# A nanobody against the helical face of LprI

The surface covered by this nanobody lay across helices of the lysozyme inhibitor LprI N-terminal domain-containing protein from Enterobacteriaceae. It combined an exposed patch of phenylalanine and methionine with a border of charged side chains. All structures and binding outcomes described here were computed, not measured.

Target sequence: MKKWLFCLVGVIFSCSVLAQTEEQAQKELKRYQDMKPLAEQMLRESGKLYYAMPEAASQYQQGNIEEWKNIKKGLKQLDEQASKLGDDPLDPVYGSCIKMKNQLQDYWSNVIRDDRQFLERSRNQFKEYRMDCFDSFVFGKEQIESRKGLVILDLTK

Starting nanobody: QVQLQESGGGLVQPGGSLRLSCAASGSTDMILPMGWYRQAPGKQREQVATITHSGTAFYADSVKGRFTISRDNAKNTVYLQMNSLKPEDTAVYYCNARYFYGDVFSANSWGQGTQVTVSS

The predicted pose of the binder on its target:
């Protein structure tokens, strides 16, 4: 409705920009909905892996590699899920989910190396990005719709 | 498990203000989005305002410019400042929080609700 009235008053370039902005927002909404189950899987698996990692490393040092193998397999699966999301930590919708995966891998490396200098940092960054990923999973529609409105208003001002 | 304690509801005249509070307590490793919902008699529960972990706020169109949601992560508390109250804002207001509990993906807690009544 508003786009039609604006296009009838404005120049062709203004109408074309508004149409492209709307098309971009609809593409983002479709991607958000299509990828939402995958983001949920990543949130669930990352939590399971994170809480299992300290014991898995302890068991490995005692000669039991079974849990270490399970962590390695889980991280590979998480990497494959990130690939399906596009594996782009700058993605405006799911980028935090990619950062979450990257920090979990860093945390695992620091756990198995007993690298105390980087252990706490990677743990805290994983927790922060996991919360950001969850926010995008829950509120991604609202985030996309807000950007659509702001972009349209900015172009007309 | 996370428990939510709501406060601040009451009776107010049109144009008045109220400030709702919701404190989260219990065991949790990570604090997630919190929000306010409301349900008027005979109507479905509707979202009023939500706020992300990082502080980004979203509002229902009917309350934009009049209500402000905020949070204090150190206290695990969310607030709703309600200004310019109208009779149609009369409802039971419910706090909601999502959280991780151990390795559990996500849990969802609701407060018991606090009544807000706007009438002459």
């Amino acid at each position: 409705m508003k786009k039609w009235l604006f296009c009838l008053v404005g120049v062709i370039f203004s109408c074309s920009v508004l149409a492209q902005t709307e098309e971009q927002a609809q593409k983002e909404l479709k991607r958000y909905q299509d990828m939402k189950p995958l983001a949920e899987q990543m949130l669930r698996e990352s939590g399971k892996l994170y809480y299992a990692m300290p014991e898995a490393a302890s068991q490995y040092q005692q000669g039991n590699i079974e849990e270490w193998k399970n962590i390695k397999k889980g991280l590979k699966q998480l990497d494959e899920q990130a690939s399906k999301l596009g594996d782009d930590p700058l993605d405006p919708v799911y980028g935090s989910c990619i950062k979450m995966k990257n920090q979990l891998q860093d945390y695992w490396s620091n756990v198995i190396r007993d690298d105390r200098q980087f252990l706490e940092r990677s743990r805290n960054q994983f927790k922060e990005y996991r919360m950001d990923c969850f926010d995008s999973f829950v509120f991604g529609k609202e985030q996309i719709e807000s950007r659509k409105g702001l972009v349209i208003l900015d172009l007309t001002k | 498990q996370v428990q939510l304690q709501e406060s601040g509801g009451g009776l107010v005249q049109p144009g008045g203000s109220l400030r709702l509070s919701c404190a989260a307590s219990g065991s949790t490793d990570m604090i997630l989005p919190m929000g306010w919902y409301r349900q008027a008699p005979g109507k479905q529960r509707e979202q009023v305002a939500t706020i992300t972990h990082s502080g980004t706020a979203f509002y229902a169109d009917s309350v934009k410019g009049r209500f402000t949601i905020s949070r204090d992560n150190a206290k695990n508390t969310v607030y709703l400042q309600m200004n310019s109250l109208k009779p149609e804002d009369t409802a039971v207001y419910y706090c909601n929080a999502r959280y991780f509990y151990g390795d559990v993906f996500s849990a969802n807690s609701w407060g018991q609700g606090t009544q807000v009544t706007v009438s002459s």

Numbering ran sequentially along each chain, without an antibody scheme. The binder's three loops, CDR1, CDR2 and CDR3, gathered around target Met131, Phe134 and Phe139. CDR2 also faced the target's acidic Glu128, Asp132 and Asp135, while CDR3 reached target Glu40, Leu43 and Arg44. Each candidate carried replacements in the best binder so far, the incumbent.

## CDR3 and the central hydrophobic patch

The first candidate changed aspartate 29 to glutamate, arginine 98 to alanine, phenylalanine 105 to tryptophan and serine 106 to aspartate. It was a poorer predicted binder than the start. Originally, binder Asp29 hydrogen-bonded to target Tyr51, and the other three residues rested against target Phe134. The candidate could not be placed reliably, so disturbed packing around that ring was only a possible explanation.

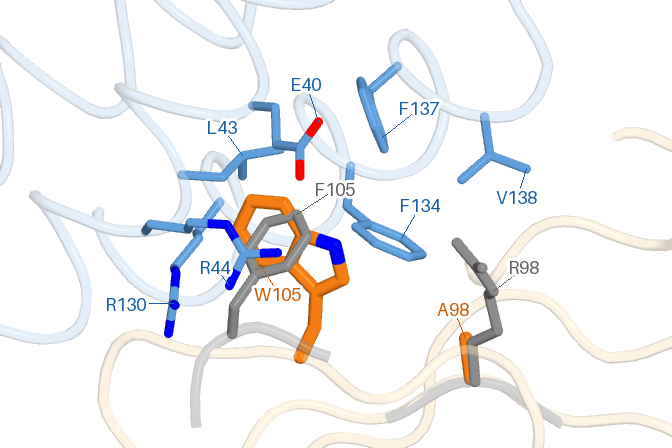
Phenylalanine 105 to tryptophan and arginine 98 to alanine, overlaid on the earlier pose near target Leu43, Arg44 and Phe134, with old side chains gray, new ones orange and target residues blue. Here and below, any dashes link polar atoms that lie close in one sampled model; only those that persist from model to model count as bonds in the text.

Changing leucine 32 to glycine and serine 106 to arginine left the score about level, and the starting design stayed. Binder Gly32 gave up the leucine's packing against target Met131 and Phe134. Binder Arg106 formed a salt bridge with target Glu40, but sat near the like charge of target Arg44. Gains and losses may have cancelled.

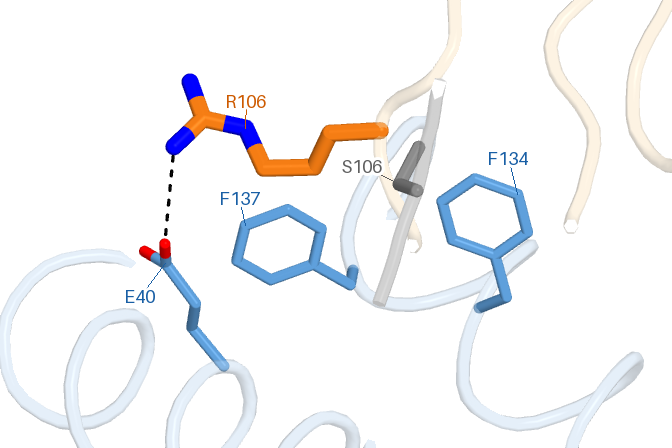
Serine 106 to arginine, beside target Glu40, Phe134 and Phe137.

The next candidate combined methionine 30 to valine, histidine 53 to phenylalanine, arginine 98 to isoleucine and phenylalanine 100 to glutamate, and was inferior by the score. No dependable pose emerged. Phenylalanine could not have supplied binder His53's hydrogen bond to target Glu128, and glutamate was perhaps ill suited to replace a ring lying against target Phe134.

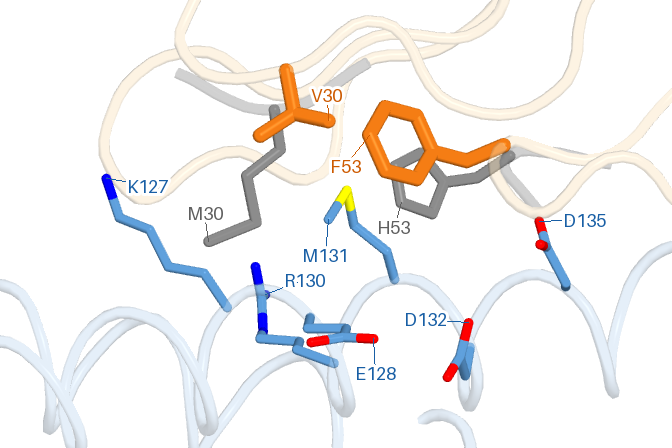
Histidine 53 to phenylalanine and methionine 30 to valine, near target Lys127, Glu128 and Met131.

## CDR2 and the acidic border

Serine 54 to arginine, together with valine 104 to aspartate, gave a better predicted binder, which became the incumbent. Binder Ser54 had only grazed target Asp135, whereas the long, positive arginine formed salt bridges with target Glu128 and Asp132. Binder position 104 had no steady contact before or after. Charge pairing was therefore the likelier cause, although the replacements were not tested separately.

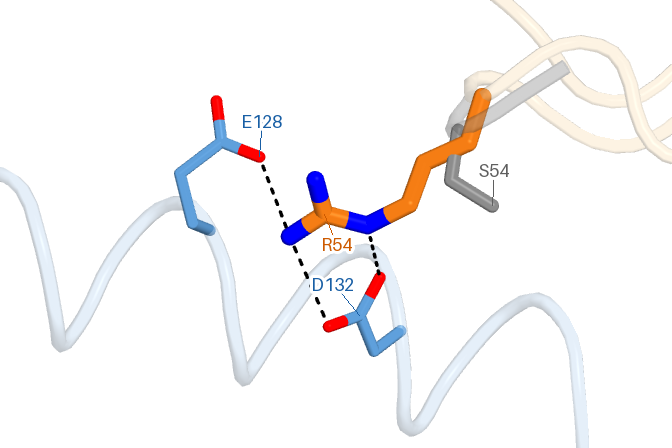
Serine 54 to arginine, with target Glu128 and Asp132.

A candidate with proline 33 to phenylalanine, threonine 52 to isoleucine, arginine 54 to serine and phenylalanine 58 to tyrosine was far inferior by the score. It removed the arginine that paired with target Glu128 and Asp132. That loss plausibly mattered, but the pose was too uncertain to show what the other replacements did.

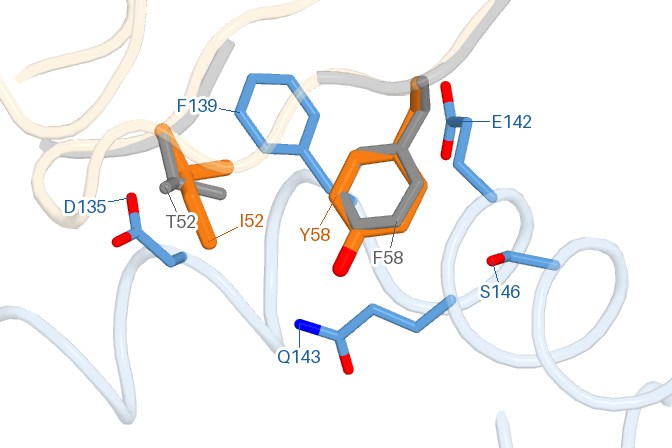
Phenylalanine 58 to tyrosine and threonine 52 to isoleucine, overlaid on the earlier pose near target Asp135, Phe139 and Glu142.

Arginine 54 to glutamine with phenylalanine 58 to tryptophan produced a much poorer predicted binder. Glutamine offered hydrogen bonds but no positive charge for the acidic border, and tryptophan added bulk where binder Phe58 had met target Glu142, Gln143 and Ser146. Either could have contributed, and no trustworthy placement distinguished them.

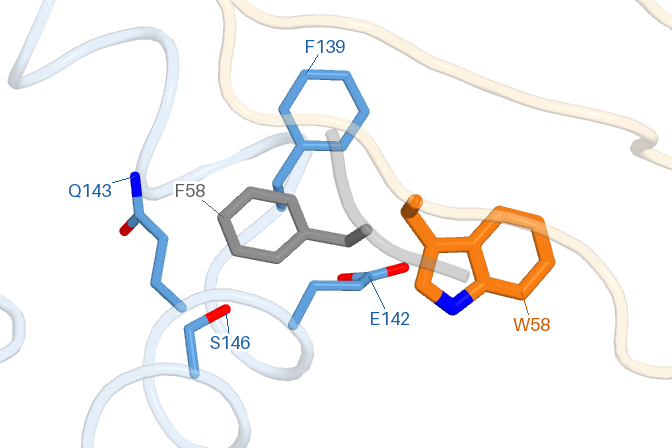
Phenylalanine 58 to tryptophan, near target Phe139, Glu142, Gln143 and Ser146.

## The two flanks of the patch

Phenylalanine 58 to tyrosine and phenylalanine 105 to leucine made a candidate that was superior by the score, and both were carried forward. Binder Tyr58 kept the old ring's neighbours and also lay against target Phe139. Binder Leu105 reached the same target residues as its predecessor: Glu40, Leu43, Arg44, Phe134 and Phe137. That site apparently did not require an aromatic ring, though the gain belonged to the pair.

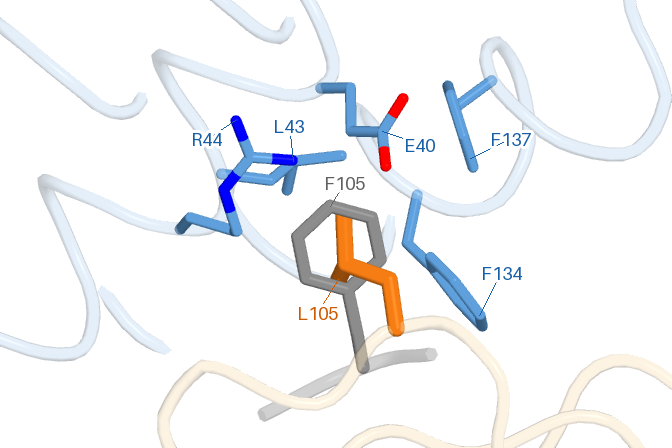
Phenylalanine 105 to leucine, among target Glu40, Leu43, Arg44, Phe134 and Phe137.

Next came tyrosine 58 to histidine, phenylalanine 100 to tyrosine, glycine 102 to alanine and leucine 105 to valine. This was a far poorer predicted binder, with no reliable pose. In the incumbent, Phe100 nestled against target Arg130, Met131 and Phe134. An added hydroxyl there, or a shorter side chain at binder position 105, might have spoiled the fit despite looking conservative.

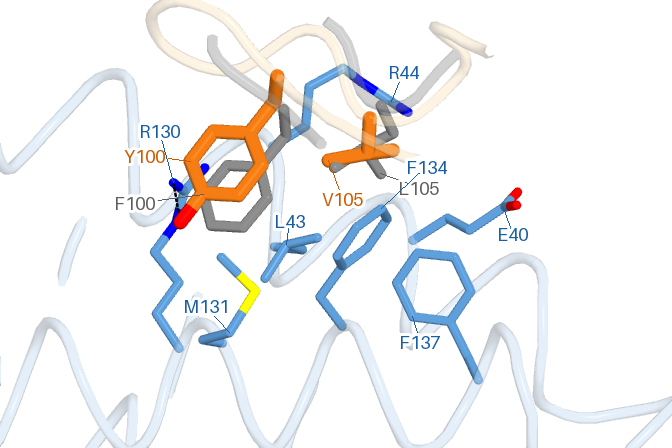
Phenylalanine 100 to tyrosine and leucine 105 to valine, near target Leu43, Arg130 and Phe134.

With isoleucine 31 to methionine and leucine 105 to phenylalanine, the candidate was inferior by the score. Binder Met31 packed more fully against target Met131, and Phe105 kept the leucine's partners. Elsewhere, binder Asp29 gained a hydrogen bond to target Tyr51, but binder His53 lost its packing and backbone hydrogen bond with target Asp135. Losses in CDR2 may have outweighed the gains in CDR1.

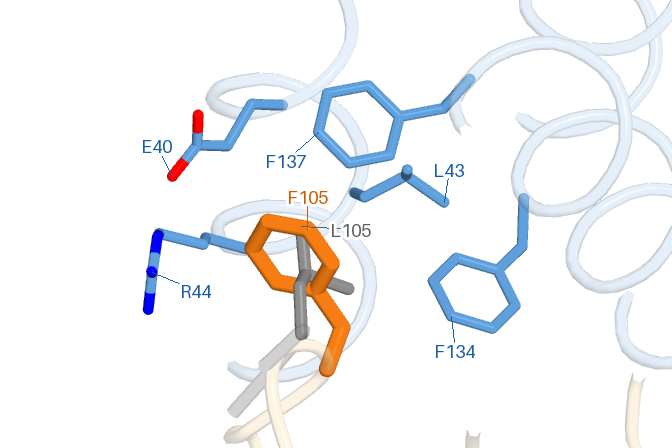
Leucine 105 to phenylalanine, beside target Leu43, Arg44, Phe134 and Phe137.

## The helix beneath CDR2 and CDR3

Histidine 53 to glutamate plus phenylalanine 100 to tryptophan yielded a much poorer predicted binder. The incumbent's His53 hydrogen-bonded to target Glu128 and Asp135 and touched target Asp132, so a glutamate there would probably have been repelled. The larger ring could also have interfered, and the candidate's own contacts remained unresolved.

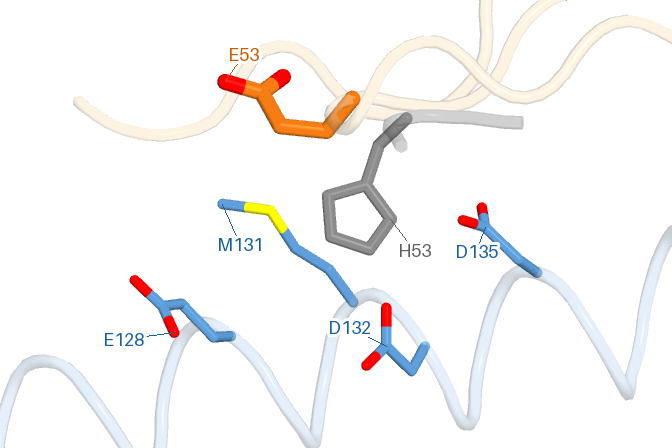
Histidine 53 to glutamate, near target Glu128, Met131, Asp132 and Asp135.

The candidate bearing tyrosine 58 to lysine, phenylalanine 100 to tyrosine, glycine 102 to asparagine and aspartate 103 to serine was far inferior by the score. It altered the binder's aromatic contacts with target Phe139 and Phe134 and removed a glycine that may have helped CDR3 turn. Without a credible pose, these effects could not be separated.

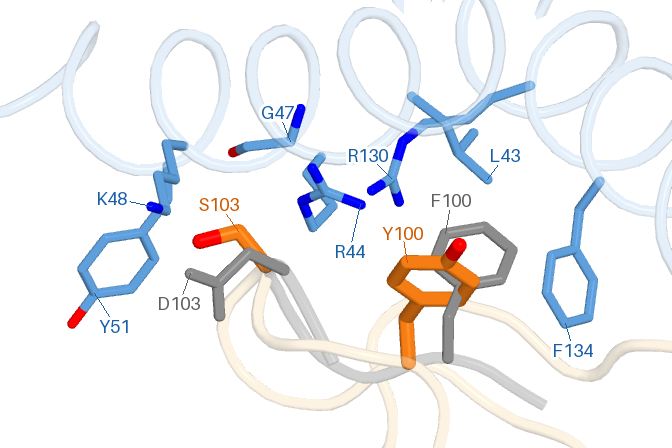
Phenylalanine 100 to tyrosine and aspartate 103 to serine, near target Arg44, Lys48, Arg130 and Phe134.

Threonine 50 to tyrosine and arginine 54 to serine together made a far poorer predicted binder, whose placement was uncertain. The small binder Thr50 had touched target Phe139, where tyrosine may have been crowded. Serine also lacked the reach and charge to pair with target Glu128 and Asp132.

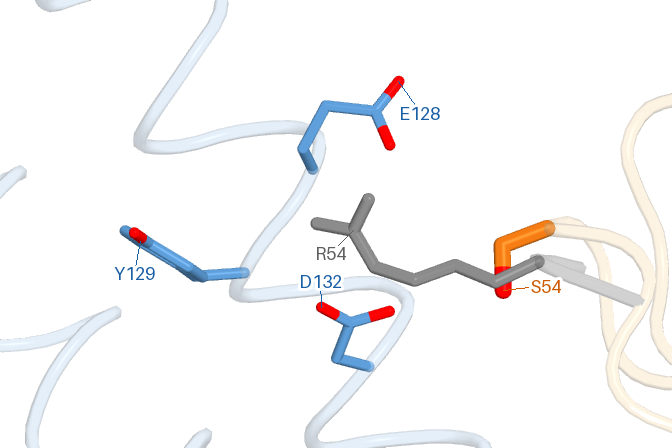
Arginine 54 to serine, with target Glu128, Tyr129 and Asp132.

## The aromatic centre and its rim

Changing proline 33 to phenylalanine and tyrosine 99 to phenylalanine proved inferior by the score. Binder Phe33 kept the proline's contacts with target Phe134 and Phe139 and added Asp135 and Val138, while binder Phe99 made no lasting contact. Binder His53, however, lost its backbone hydrogen bond to target Asp135. The broader packing perhaps came at CDR2's expense.

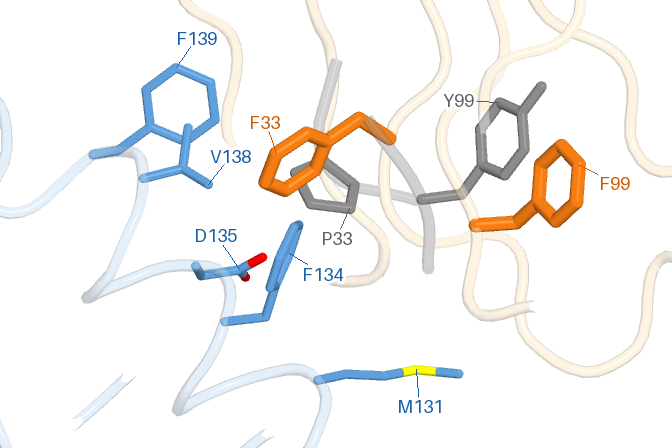
Proline 33 to phenylalanine and tyrosine 99 to phenylalanine, near target Phe134, Asp135, Val138 and Phe139.

Methionine 30 to asparagine, proline 33 to leucine, leucine 105 to proline and serine 106 to asparagine gave a comparable predicted binder, so the incumbent remained. The pose shifted. Binder Leu33 still met target Phe134 and Phe139, while binder Pro105 held target Leu43, Arg44 and Phe134 but released Glu40 and Phe137. New packing of binder Leu32 against target Met131 and Phe134 may have compensated.

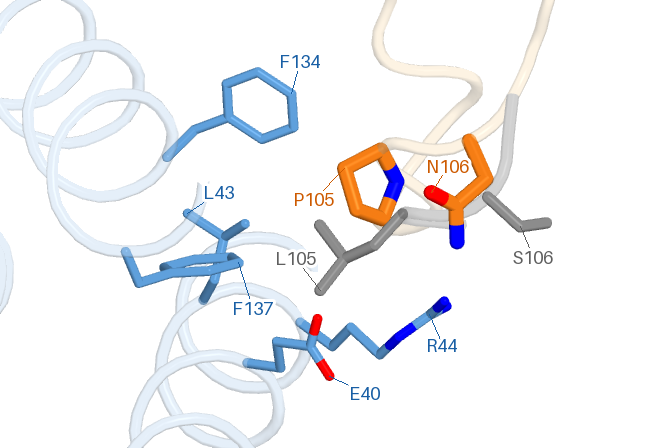
Leucine 105 to proline and serine 106 to asparagine, near target Leu43, Arg44 and Phe134.

The pairing of arginine 54 to isoleucine with tyrosine 99 to histidine was inferior by the score. Binder Ile54 merely brushed the acidic border, and the salt bridges to target Glu128 and Asp132 disappeared. Binder position 99 skimmed target Phe134 both before and after, which pointed to the lost charge as the more probable cause.

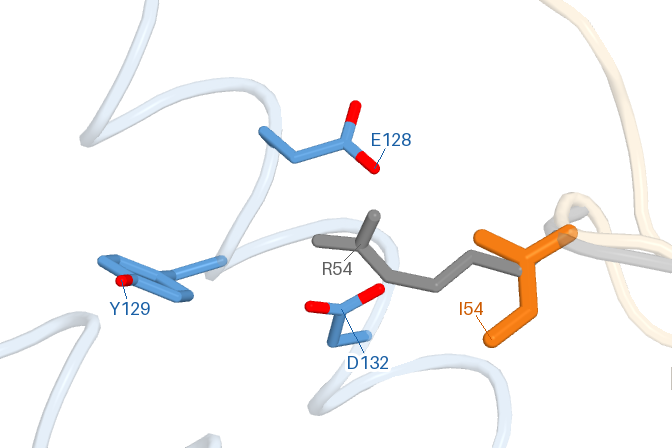
Arginine 54 to isoleucine, beside target Glu128, Tyr129 and Asp132.

Another candidate joined methionine 30 to asparagine, leucine 32 to isoleucine, proline 33 to tyrosine and threonine 52 to isoleucine. It was a far better predicted binder and became the incumbent. Binder Ile32 settled against target Met131 and Phe134, where the preceding incumbent's leucine had no steady hold. Binder Tyr33 added target Val138 to the proline's partners, and binder Ile52 reached target Phe139 as well as Asp135. Binder Asn30 made only glancing contacts, and His53 lost some with the target's aspartates. Fuller coverage of the hydrophobic patch plausibly outweighed those losses, but no single replacement could be credited.

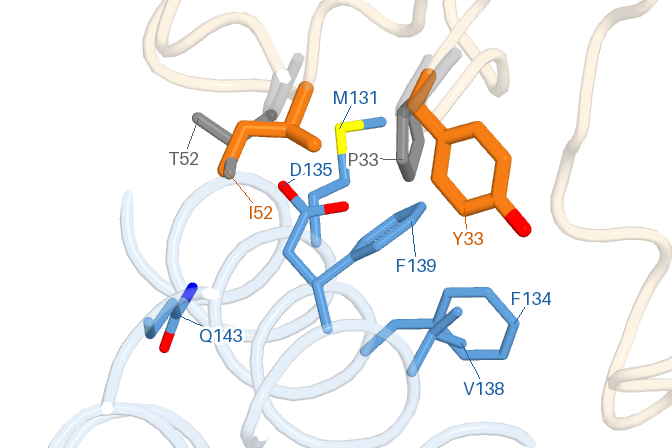
Proline 33 to tyrosine and threonine 52 to isoleucine, near target Phe134, Asp135, Val138 and Phe139.

Tyrosine 58 to arginine, phenylalanine 100 to tryptophan, glycine 102 to isoleucine and leucine 105 to glycine left a candidate far inferior by the score. It could not be positioned with confidence. Binder Gly102 had made a backbone hydrogen bond to target Arg130, which a branched residue might have disturbed. Glycine at binder position 105 also left no side chain to cover target Leu43, Arg44 and Phe134.

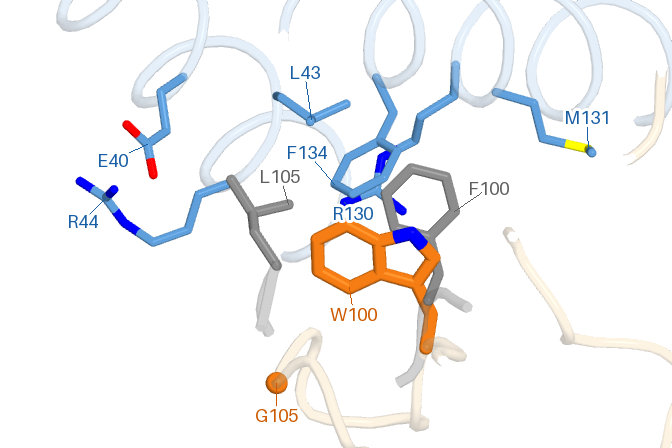
Phenylalanine 100 to tryptophan and leucine 105 to glycine, near target Leu43, Arg44, Arg130 and Phe134.

## The interface as a whole

The best design differed from the start by Asn30, Ile32, Tyr33, Ile52, Arg54, Tyr58, Asp104 and Leu105. It was a far better predicted binder than the starting nanobody, and its interface was modelled with confidence.

Final nanobody: QVQLQESGGGLVQPGGSLRLSCAASGSTDNIIYMGWYRQAPGKQREQVATIIHRGTAYYADSVKGRFTISRDNAKNTVYLQMNSLKPEDTAVYYCNARYFYGDDLSANSWGQGTQVTVSS

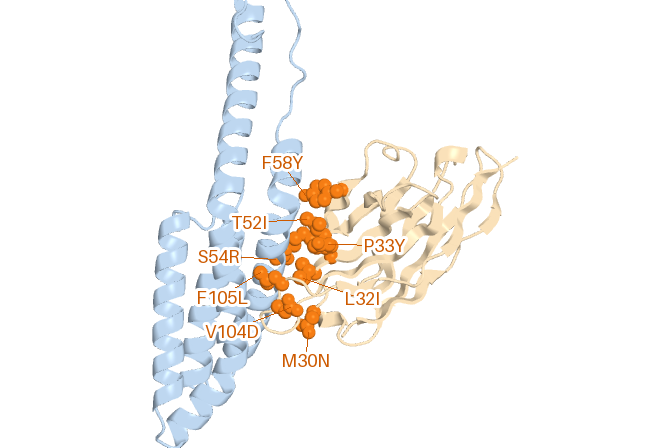
The whole final complex, with the target pale blue, the binder pale orange and side chains that differed from the start as orange spheres.

The predictions favored hydrophobic cover over target Met131, Phe134, Val138 and Phe139, supplied by binder Ile32, Tyr33, Ile52, Tyr58 and Phe100, with Thr50 and Arg98 alongside. At the target's acidic Glu128, Asp132 and Asp135, they favored a hydrogen-bonding histidine at binder position 53 and a long, positive arginine at 54. A medium-sized hydrophobic residue, binder Leu105, suited the flank at target Leu43 and Arg44, although proline was tolerated in one combination.

The changes to avoid, by these predictions, were removing binder Arg54's charge and replacing His53, Arg98, Phe100 or Gly102. Every candidate that did so fared worse, though always with other replacements present. Extra packing alone did not guarantee a gain, and the best design covered the hydrophobic centre while keeping its salt bridges and His53's backbone hydrogen bond at the acidic border.